The starting design is a 66-residue helical minibinder directed at a polymerase beta nucleotidyltransferase domain-containing protein from the TACK group of archaea. Nothing was measured: all structures and effects on binding are computed predictions.

Target sequence: MPLRILEEKRKFEYHRLQPKEKDQIVKTMHQALKNRREIMIAVIFGGFLKDKAFRDIDIAIYTNHKVPYEKVEQYQEKLSQTLEQLAKLPIDVVVIDYAPPWFKAKALNGITIIEREVALTARLKFKSRQEVIDIQIKKNKLKTKTSKL

Starting design: SMAAARQRFKDLYNEARDLHEQHPNDPLAKLTFEFAQELSKRDFKTLKKLETLIDFLASIVREARQ

Here is the predicted structure of the unmutated complex.
């Protein structure tokens, strides 16, 4: 079996962990990320959160554009490698600063492990979902408003 | 005061609920009420945190009315 195929096969391996083991991974991720000032939000999402086997641990990172667009790929790769060494499991870091709103809304439904402003995760999730809805609206509707409140 | 802020949150929550009930097919009204419901489950220990969320909720309720 070619070496490349063996490496691809390991990427698709499934892991099953007890709740206590998942809690320890969450603590490890928090400790590894807490002193990185560019990280305004970190959220674990995807299959890791489900009561079943998963292939990797998905971590969404919001930096408020402190990581510039052209450096996102390198940032994701380096941080993923750092976290994989600590967790001993595949980690997929995704910077969501420039992601489509439907992806931000999905990712921000996970478990927040870093949040530097009050309810920032919830507020960003709301705005992302609002944007998805706005895109889906086909026509401008002029709504008559009672403007005095 | 915390009491005044909690009352203002309750008023905005009820406004979001009423807007959703009046416009059951408006997805923005539904989303806004769902967000108010999410916030209502949180325990906010400081006035500053509660006031920040009240300001945000007021702005999105206003947007949903448009």
């Amino acid at each position: 079996m070619p070496l490349r195929i063996l490496e691809e096969k390991r990427k698709f391996e499934y892991h099953r962990l007890q709740p206590k083991e998942k809690d320890q991974i969450v603590k490890t991720m928090h400790q590894a990320l807490k002193n990185r000032r560019e990280i305004m939000i970190a959220v674990i999402f995807g299959g890791f959160l489900k009561d079943k086997a998963f292939r990797d641990i998905d971590i969404a990172i919001y930096t408020n554009h402190k990581v510039p667009y052209e450096k996102v790929e390198q940032y994701q790769e380096k941080l993923s490698q750092t976290l994989e060494q600590l967790a001993k499991l595949p980690i997929d870091v995704v910077v969501i600063d420039y992601a489509p709103p439907w992806f931000k809304a999905k990712a921000l439904n996970g478990i927040t492990i870093i949040e530097r402003e009050v309810a920032l995760t919830a507020r960003l999730k709301f705005k992302s979902r609002q944007e998805v809805i706005d895109i889906q609206i086909k026509k401008n509707k002029l709504k008559t408003k009672t403007s005095k409140l | 005061s915390m009491a005044a802020a909690r009352q203002r949150f309750k008023d905005l929550y009820n406004e979001a609920r009423d807007l959703h009930e009046q416009h059951p097919n408006d997805p923005l009204a539904k989303l806004t009420f769902e967000f108010a419901q999410e916030l209502s489950k949180r325990d906010f220990k400081t006035l500053k945190k509660l006031e920040t969320l009240i300001d945000f909720l007021a702005s999105i309720v206003r947007e949903a009315r448009q």

The binder lays helices 2 and 3 against a target helix and the loop preceding it. Binder Leu31, Phe35, Phe56 and Ile60 surround target Phe126. At one end, binder Pro27 and Leu28 cover target Ile133; at the other, binder Lys49, Thr52 and Leu53 meet target Val118. Binder Glu34, Glu38 and Glu63 form salt bridges with target Arg129, Lys125 and Lys127, respectively.

Each variant alters the best design so far, and its replacements are carried forward only where stated.

## Variant 1: p.Arg42Phe/p.Thr52Met

Binder Arg42, in a loop, grazes target Ala119 and Ala122, while binder Thr52 in helix 3 rests on target Val118. With both replaced, predicted binding is much weaker. No reliable pose emerges, perhaps because the bulky hydrophobic pair fits poorly around the target loop.

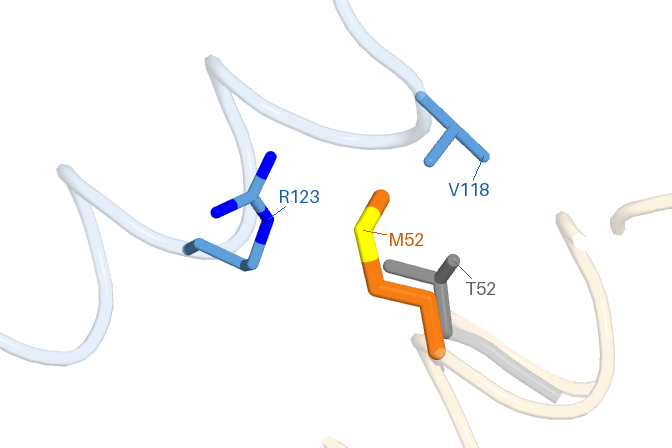
Replacement p.Thr52Met beside target Val118 and Arg123, with the old side chain gray, the new one orange and target residues blue. Here and below, any dashes link polar atoms that lie close in one sampled model; the text counts only contacts that most of the models share.

## Variant 2: p.Arg42Ser/p.Lys49Ala

Two long, basic binder residues are shortened: Arg42, near target Ala119 and Ala122, and Lys49, on target Val118. The modelled interface deteriorates. Binder Ala49 still meets target Val118, but the serine has no stable partner and the pose shifts. The longer side chains may help position this end.

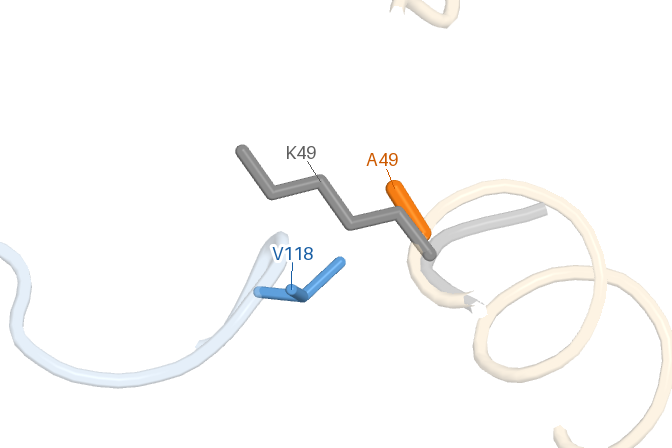
Replacement p.Lys49Ala beside target Val118.

## Variant 3: p.Phe56Glu/p.Gln66Glu

Binder Phe56 in helix 3 lies against target Arg123, Phe126 and Lys127; the binder's terminal Gln66 brushes target Lys143. The variant is far inferior by the score and cannot be placed with confidence. Despite the basic neighbours, glutamate probably cannot substitute for a ring that covers aromatic and aliphatic surfaces.

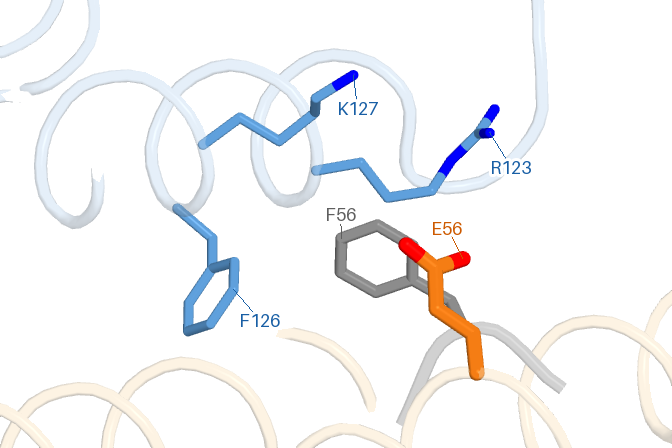
Replacement p.Phe56Glu among target Arg123, Phe126 and Lys127.

## Variant 4: p.Pro27Asn/p.Glu63Ile

Binder Pro27 opens helix 2 against target Ile133, and binder Glu63 pairs with target Lys127 while hydrogen-bonding to target Gln130. Predicted binding is greatly reduced. The pose is uncertain, plausibly because a polar group now faces a hydrophobic partner while isoleucine can form neither of the glutamate's bonds.

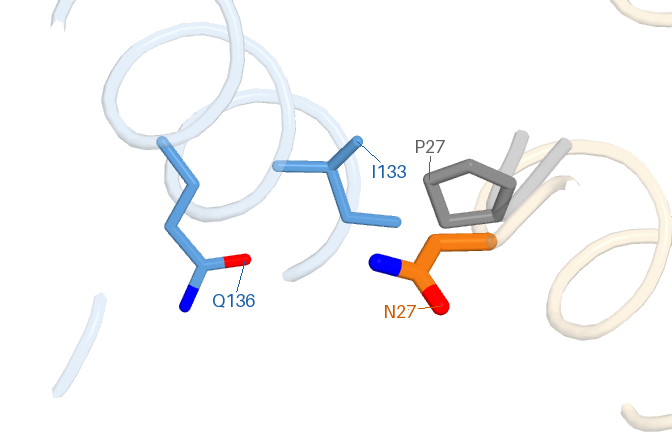
Replacement p.Pro27Asn near target Ile133 and Gln136.

## Variant 5: p.Asp26Met/p.Phe56Glu

Binder loop residue Asp26 has no consistent target contact, whereas binder Phe56 covers target Arg123, Phe126 and Lys127. This pair is predicted to be harmful. The new glutamate lies against target Arg123 and forms a salt bridge with it, but misses the ring's other partners. Binder Thr52 leaves target Val118, and binder Glu63 loses its hydrogen bond. The added ion pair apparently does not repay the lost packing.

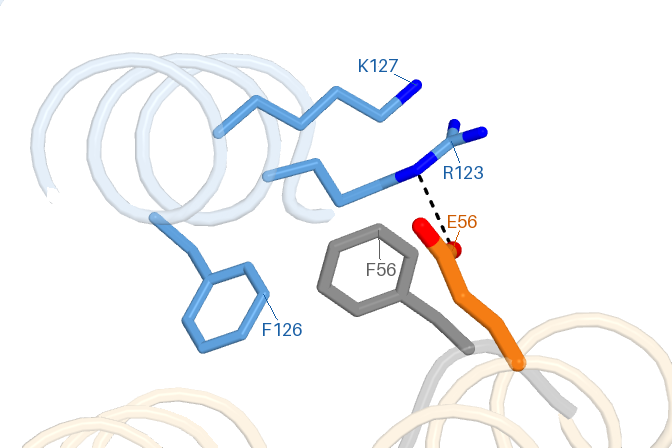
Replacement p.Phe56Glu with target Arg123, Phe126 and Lys127.

## Variant 6: p.Ala3Glu/p.Lys41Gly

Neither binder Ala3 in helix 1 nor Lys41 in helix 2 regularly touches the target. Predicted binding is weaker. The new residues also lack partners, so contacts do not explain the result, although glycine may loosen the end of helix 2.

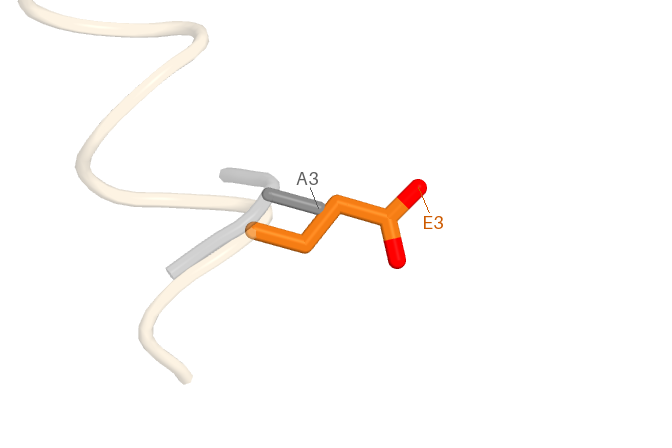
Replacement p.Ala3Glu, with no target residue close enough to draw.

## Variant 7: p.Glu34Tyr/p.Arg42Leu

Binder Glu34 in helix 2 pairs with target Arg129, and binder Arg42 skims target Ala119 and Ala122. The modelled interface deteriorates sharply, leaving no dependable pose. Tyrosine cannot keep the salt bridge, a likely cost that is inseparable here from the loop replacement.

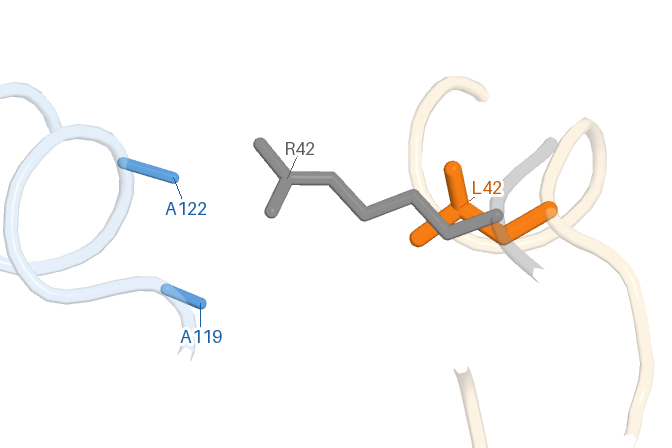
Replacement p.Arg42Leu, laid onto the earlier design's pose, near target Ala119 and Ala122.

## Variant 8: p.Glu63Ser/p.Gln66Glu

Binder Glu63 in helix 3 bonds to target Lys127 and Gln130, and binder Gln66 just reaches target Lys143. Predicted binding is reduced. Serine only grazes target Gln130, and the terminal glutamate finds no lasting partner. The short, neutral serine probably leaves this polar patch unsatisfied.

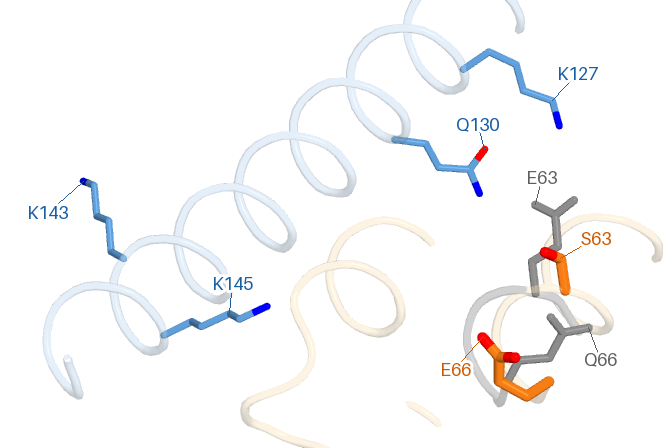
Replacements p.Glu63Ser/p.Gln66Glu with target Lys127, Gln130, Lys143 and Lys145.

## Variant 9: p.Arg42Met/p.Thr52Ile

Hydrophobic residues replace binder Arg42, at the fringe of target Ala119 and Ala122, and binder Thr52, on target Val118. The result is inferior by the score. Isoleucine retains target Val118, while methionine merely brushes target Ala122, so the extra hydrophobicity appears to buy no new packing.

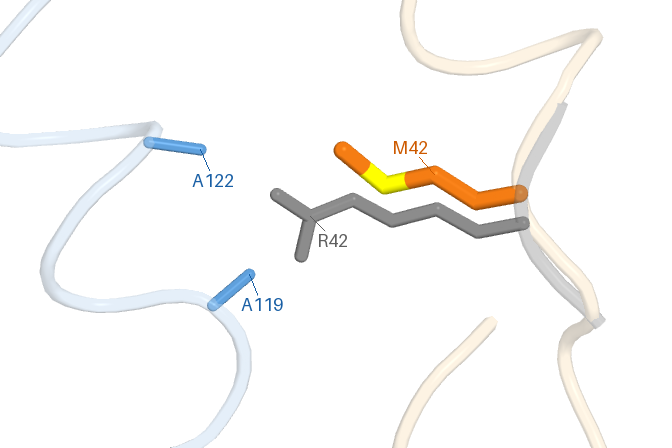
Replacement p.Arg42Met near target Ala119 and Ala122.

## Variant 10: p.Leu31His/p.Phe35Leu

In helix 2, binder Leu31 nestles among target Phe126, Arg129, Gln130 and Ile133, and binder Phe35 covers target Ala122 and Phe126. The replacements are predicted to be very harmful. No clear pose remains; a polar histidine and a smaller leucine probably enclose target Phe126 less well.

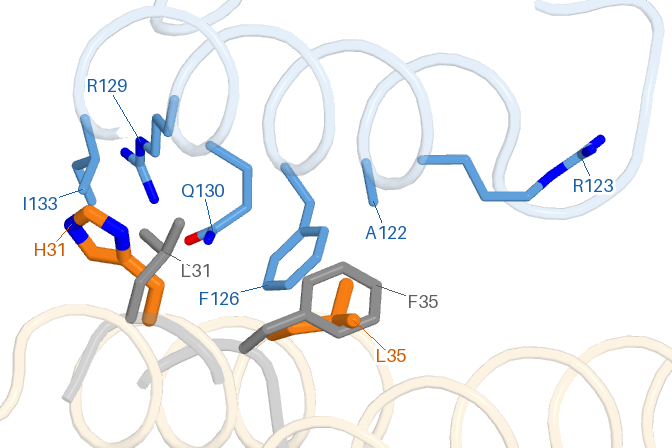
Replacements p.Leu31His/p.Phe35Leu with target Ala122, Arg123, Phe126, Arg129, Gln130 and Ile133.

## Variant 11: p.Thr32Tyr/p.Phe56Lys

Binder Thr32 in helix 2 lightly contacts target Phe126, which binder Phe56 covers along with target Arg123 and Lys127. Predicted binding is far weaker, and the binder's placement is unresolved. Lysine may be repelled by the basic patch, and tyrosine may crowd the centre.

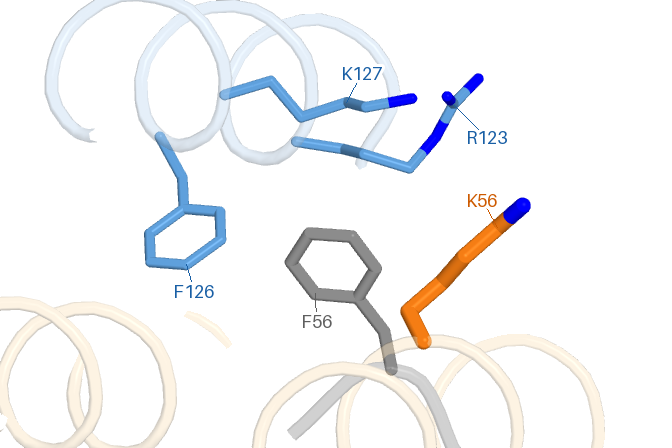
Replacement p.Phe56Lys among target Arg123, Phe126 and Lys127.

## Variant 12: p.Leu31Asp/p.Lys49Met

Binder Leu31 fills the space between target Phe126, Arg129, Gln130 and Ile133, while binder Lys49 leans on target Val118. By the score, this variant is greatly inferior. It has no trustworthy pose, and burying aspartate's charge is a plausible cause, even with target Arg129 nearby.

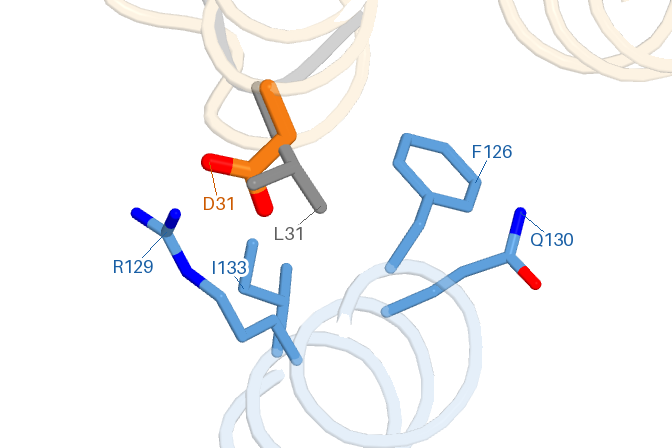
Replacement p.Leu31Asp, laid onto the earlier design's pose, with target Phe126, Arg129, Gln130 and Ile133.

## Variant 13: p.Glu34Lys/p.Glu63Leu

Binder Glu34 complements target Arg129, and binder Glu63 engages target Lys127 and Gln130. Replacing both reduces predicted binding greatly, and no settled pose is found. Neither salt bridge can form, and lysine would face a like charge, suggesting that these basic flanks need acidic partners.

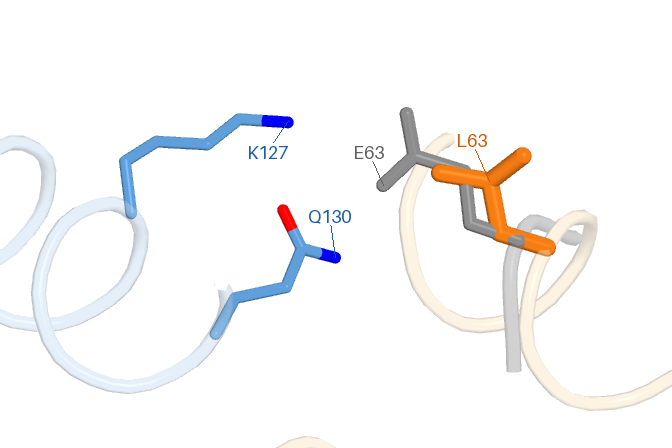
Replacement p.Glu63Leu, laid onto the earlier design's pose, beside target Lys127 and Gln130.

## Variant 14: p.Leu31Tyr/p.Phe56Met

Binder Leu31 and Phe56 contact target Phe126 and its neighbours from separate helices. The modelled interface deteriorates severely, with no reliable arrangement. Both new residues offer nonpolar surface, so the centre probably depends on shape as well as hydrophobicity.

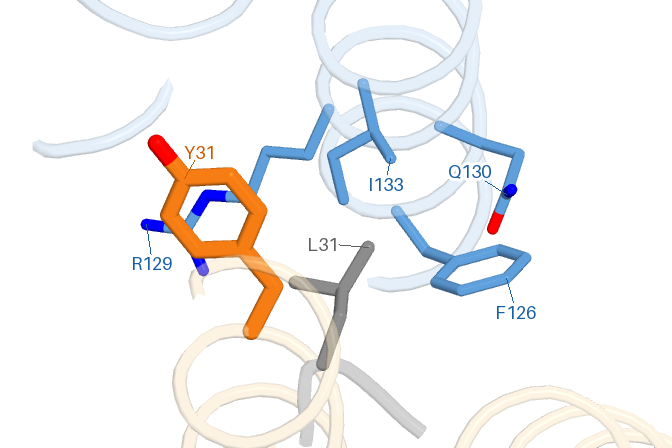
Replacement p.Leu31Tyr among target Phe126, Arg129, Gln130 and Ile133.

## Variant 15: p.Glu38Arg/p.Phe56Asn

Binder Glu38 in helix 2 pairs with target Lys125, and binder Phe56 spans target Arg123, Phe126 and Lys127. The combination is predicted to be strongly harmful. The pose becomes uncertain; charge reversal and the exchange of a ring for a small amide could both contribute.

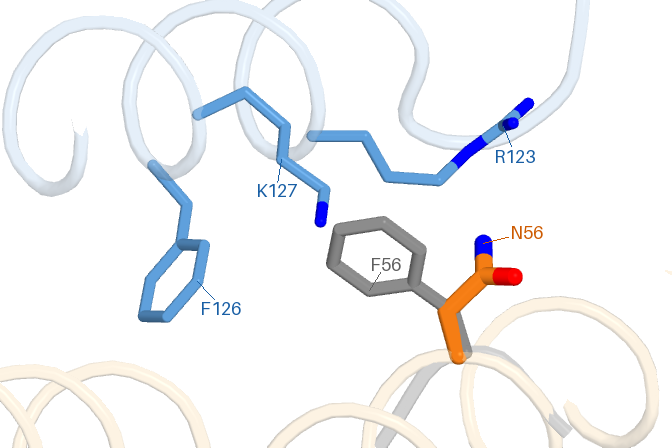
Replacement p.Phe56Asn, laid onto the earlier design's pose, with target Arg123, Phe126 and Lys127.

## Variant 16: p.Leu53Val/p.Gln66Asn

Binder Leu53 in helix 3 sits on target Val118 and Ala119, and binder Gln66 grazes target Lys143. With both shortened, predicted binding is much stronger, and this becomes the best design so far. Valine contacts only target Val118, and asparagine has no stable partner.

The smaller valine may let the helices seat more closely: binder Thr32 now rests on target Phe126, and binder Leu28 reaches target Ile137. Neither replacement is tested alone, however.

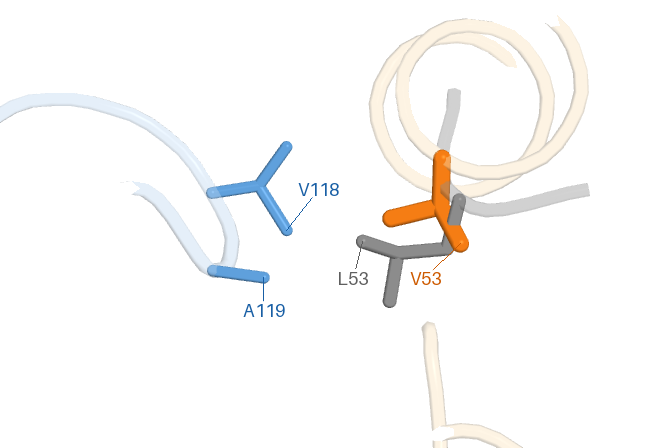
Replacement p.Leu53Val beside target Val118 and Ala119.

## Variant 17: p.Thr32Leu/p.Phe56Gln

In the binder carrying Val53 and Asn66, Thr32 and Phe56 both meet target Phe126, and the ring also covers target Arg123 and Lys127. The variant is far inferior by the score and lacks a convincing pose. Glutamine probably cannot reproduce the aromatic packing, and leucine may be too large for the threonine's space.

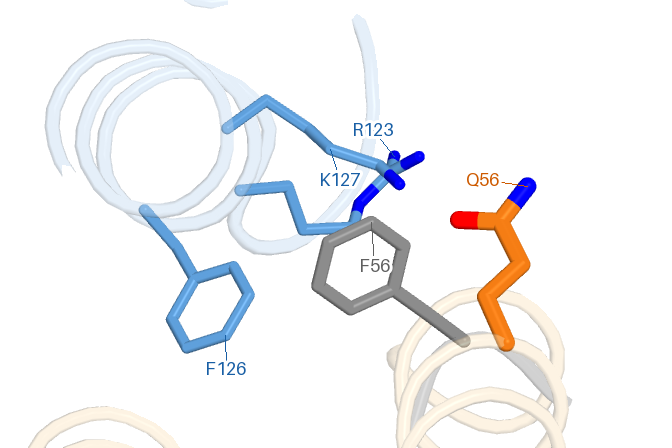
Replacement p.Phe56Gln, laid onto the earlier design's pose, among target Arg123, Phe126 and Lys127.

## Variant 18: p.Leu28Ile/p.Phe56Ile

Binder Leu28 in helix 2 contacts target Gln130, Ile133 and Ile137; binder Phe56 contacts target Arg123, Phe126 and Lys127. Predicted binding is sharply reduced. Binder Ile28 keeps only target Ile133, and binder Ile56 only target Arg123. Binder Val53 leaves target Val118, and binder Glu63 loses its polar bonds.

Meanwhile, binder Glu38 gains contact with target Ala122 and a salt bridge to target Lys125, and binder Arg42 pairs with target Glu115. These gains apparently cannot offset the poorer reach of the beta-branched isoleucines.

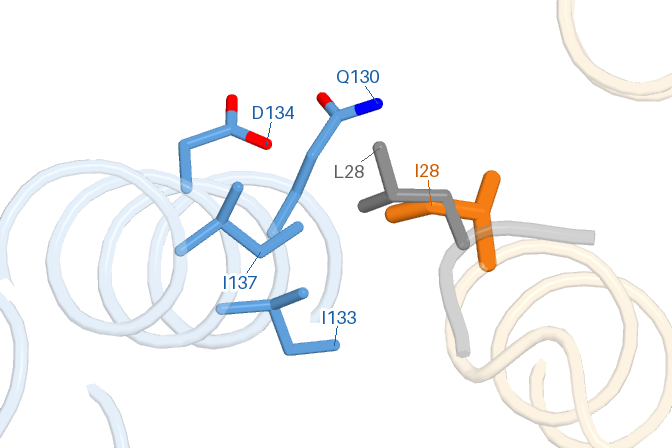
Replacement p.Leu28Ile with target Gln130, Ile133, Asp134 and Ile137.

## Variant 19: p.Leu39Met/p.Lys49Asp

Binder Leu39 in helix 2 scarcely reaches target Ala119, and binder Lys49 lies on target Val118. The modelled interface improves, and both replacements are kept. Methionine settles against target Ala119 and aspartate retains target Val118, although binder Leu31 loses target Ile133. Methionine's flexible length may fill a gap, and aspartate may suit the generally basic site; their contributions cannot be separated.

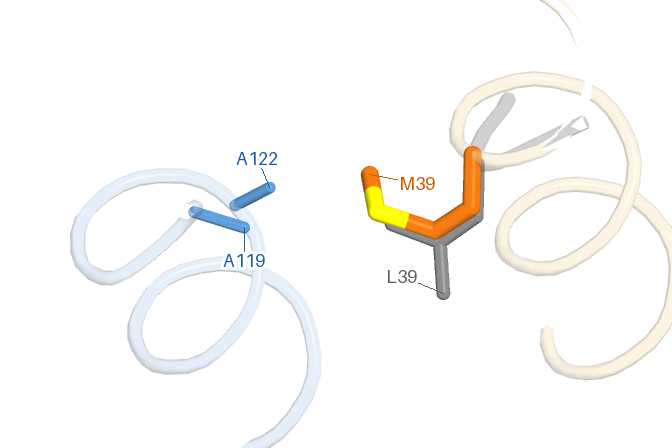
Replacement p.Leu39Met near target Ala119 and Ala122.

## The resulting design

The overall best is variant 19, carrying p.Leu39Met/p.Lys49Asp/p.Leu53Val/p.Gln66Asn. Its interface is modelled with confidence, and its predicted binding is much stronger than that of the starting design.

Final sequence: SMAAARQRFKDLYNEARDLHEQHPNDPLAKLTFEFAQEMSKRDFKTLKDLETVIDFLASIVREARN

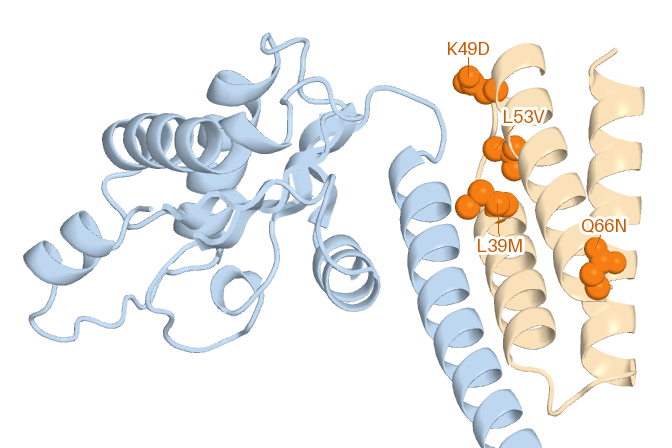
The final complex, with the target pale blue, the binder pale orange and side chains that differ from the start as orange spheres.

## What this target wants from a binder

The predictions favor a closely fitted hydrophobic centre around target Phe126, built from binder Leu31, Phe35, Phe56 and Ile60. Every variant replacing binder Leu31 or Phe56 is inferior, though each includes a second replacement. Binder Pro27 and Leu28 extend the nonpolar surface to target Ile133. On the flanks, the favored residues are acidic: binder Glu34 opposite target Arg129, and binder Glu63 opposite target Lys127 and Gln130. The salt bridge from binder Glu38 is absent from the final interface and appears less important.

The gains come from pairs that include a change near target Val118 and Ala119. Here the predictions favor a binder with compact Val53, flexible Met39 and Asp49, supported by Arg42, Phe44 and Thr52. They argue against polar, charged or reshaped side chains in the centre, removal of the acids at binder positions 34 and 63, and hydrophobic replacement of binder Arg42. New salt bridges are not expected to compensate for lost packing around target Phe126.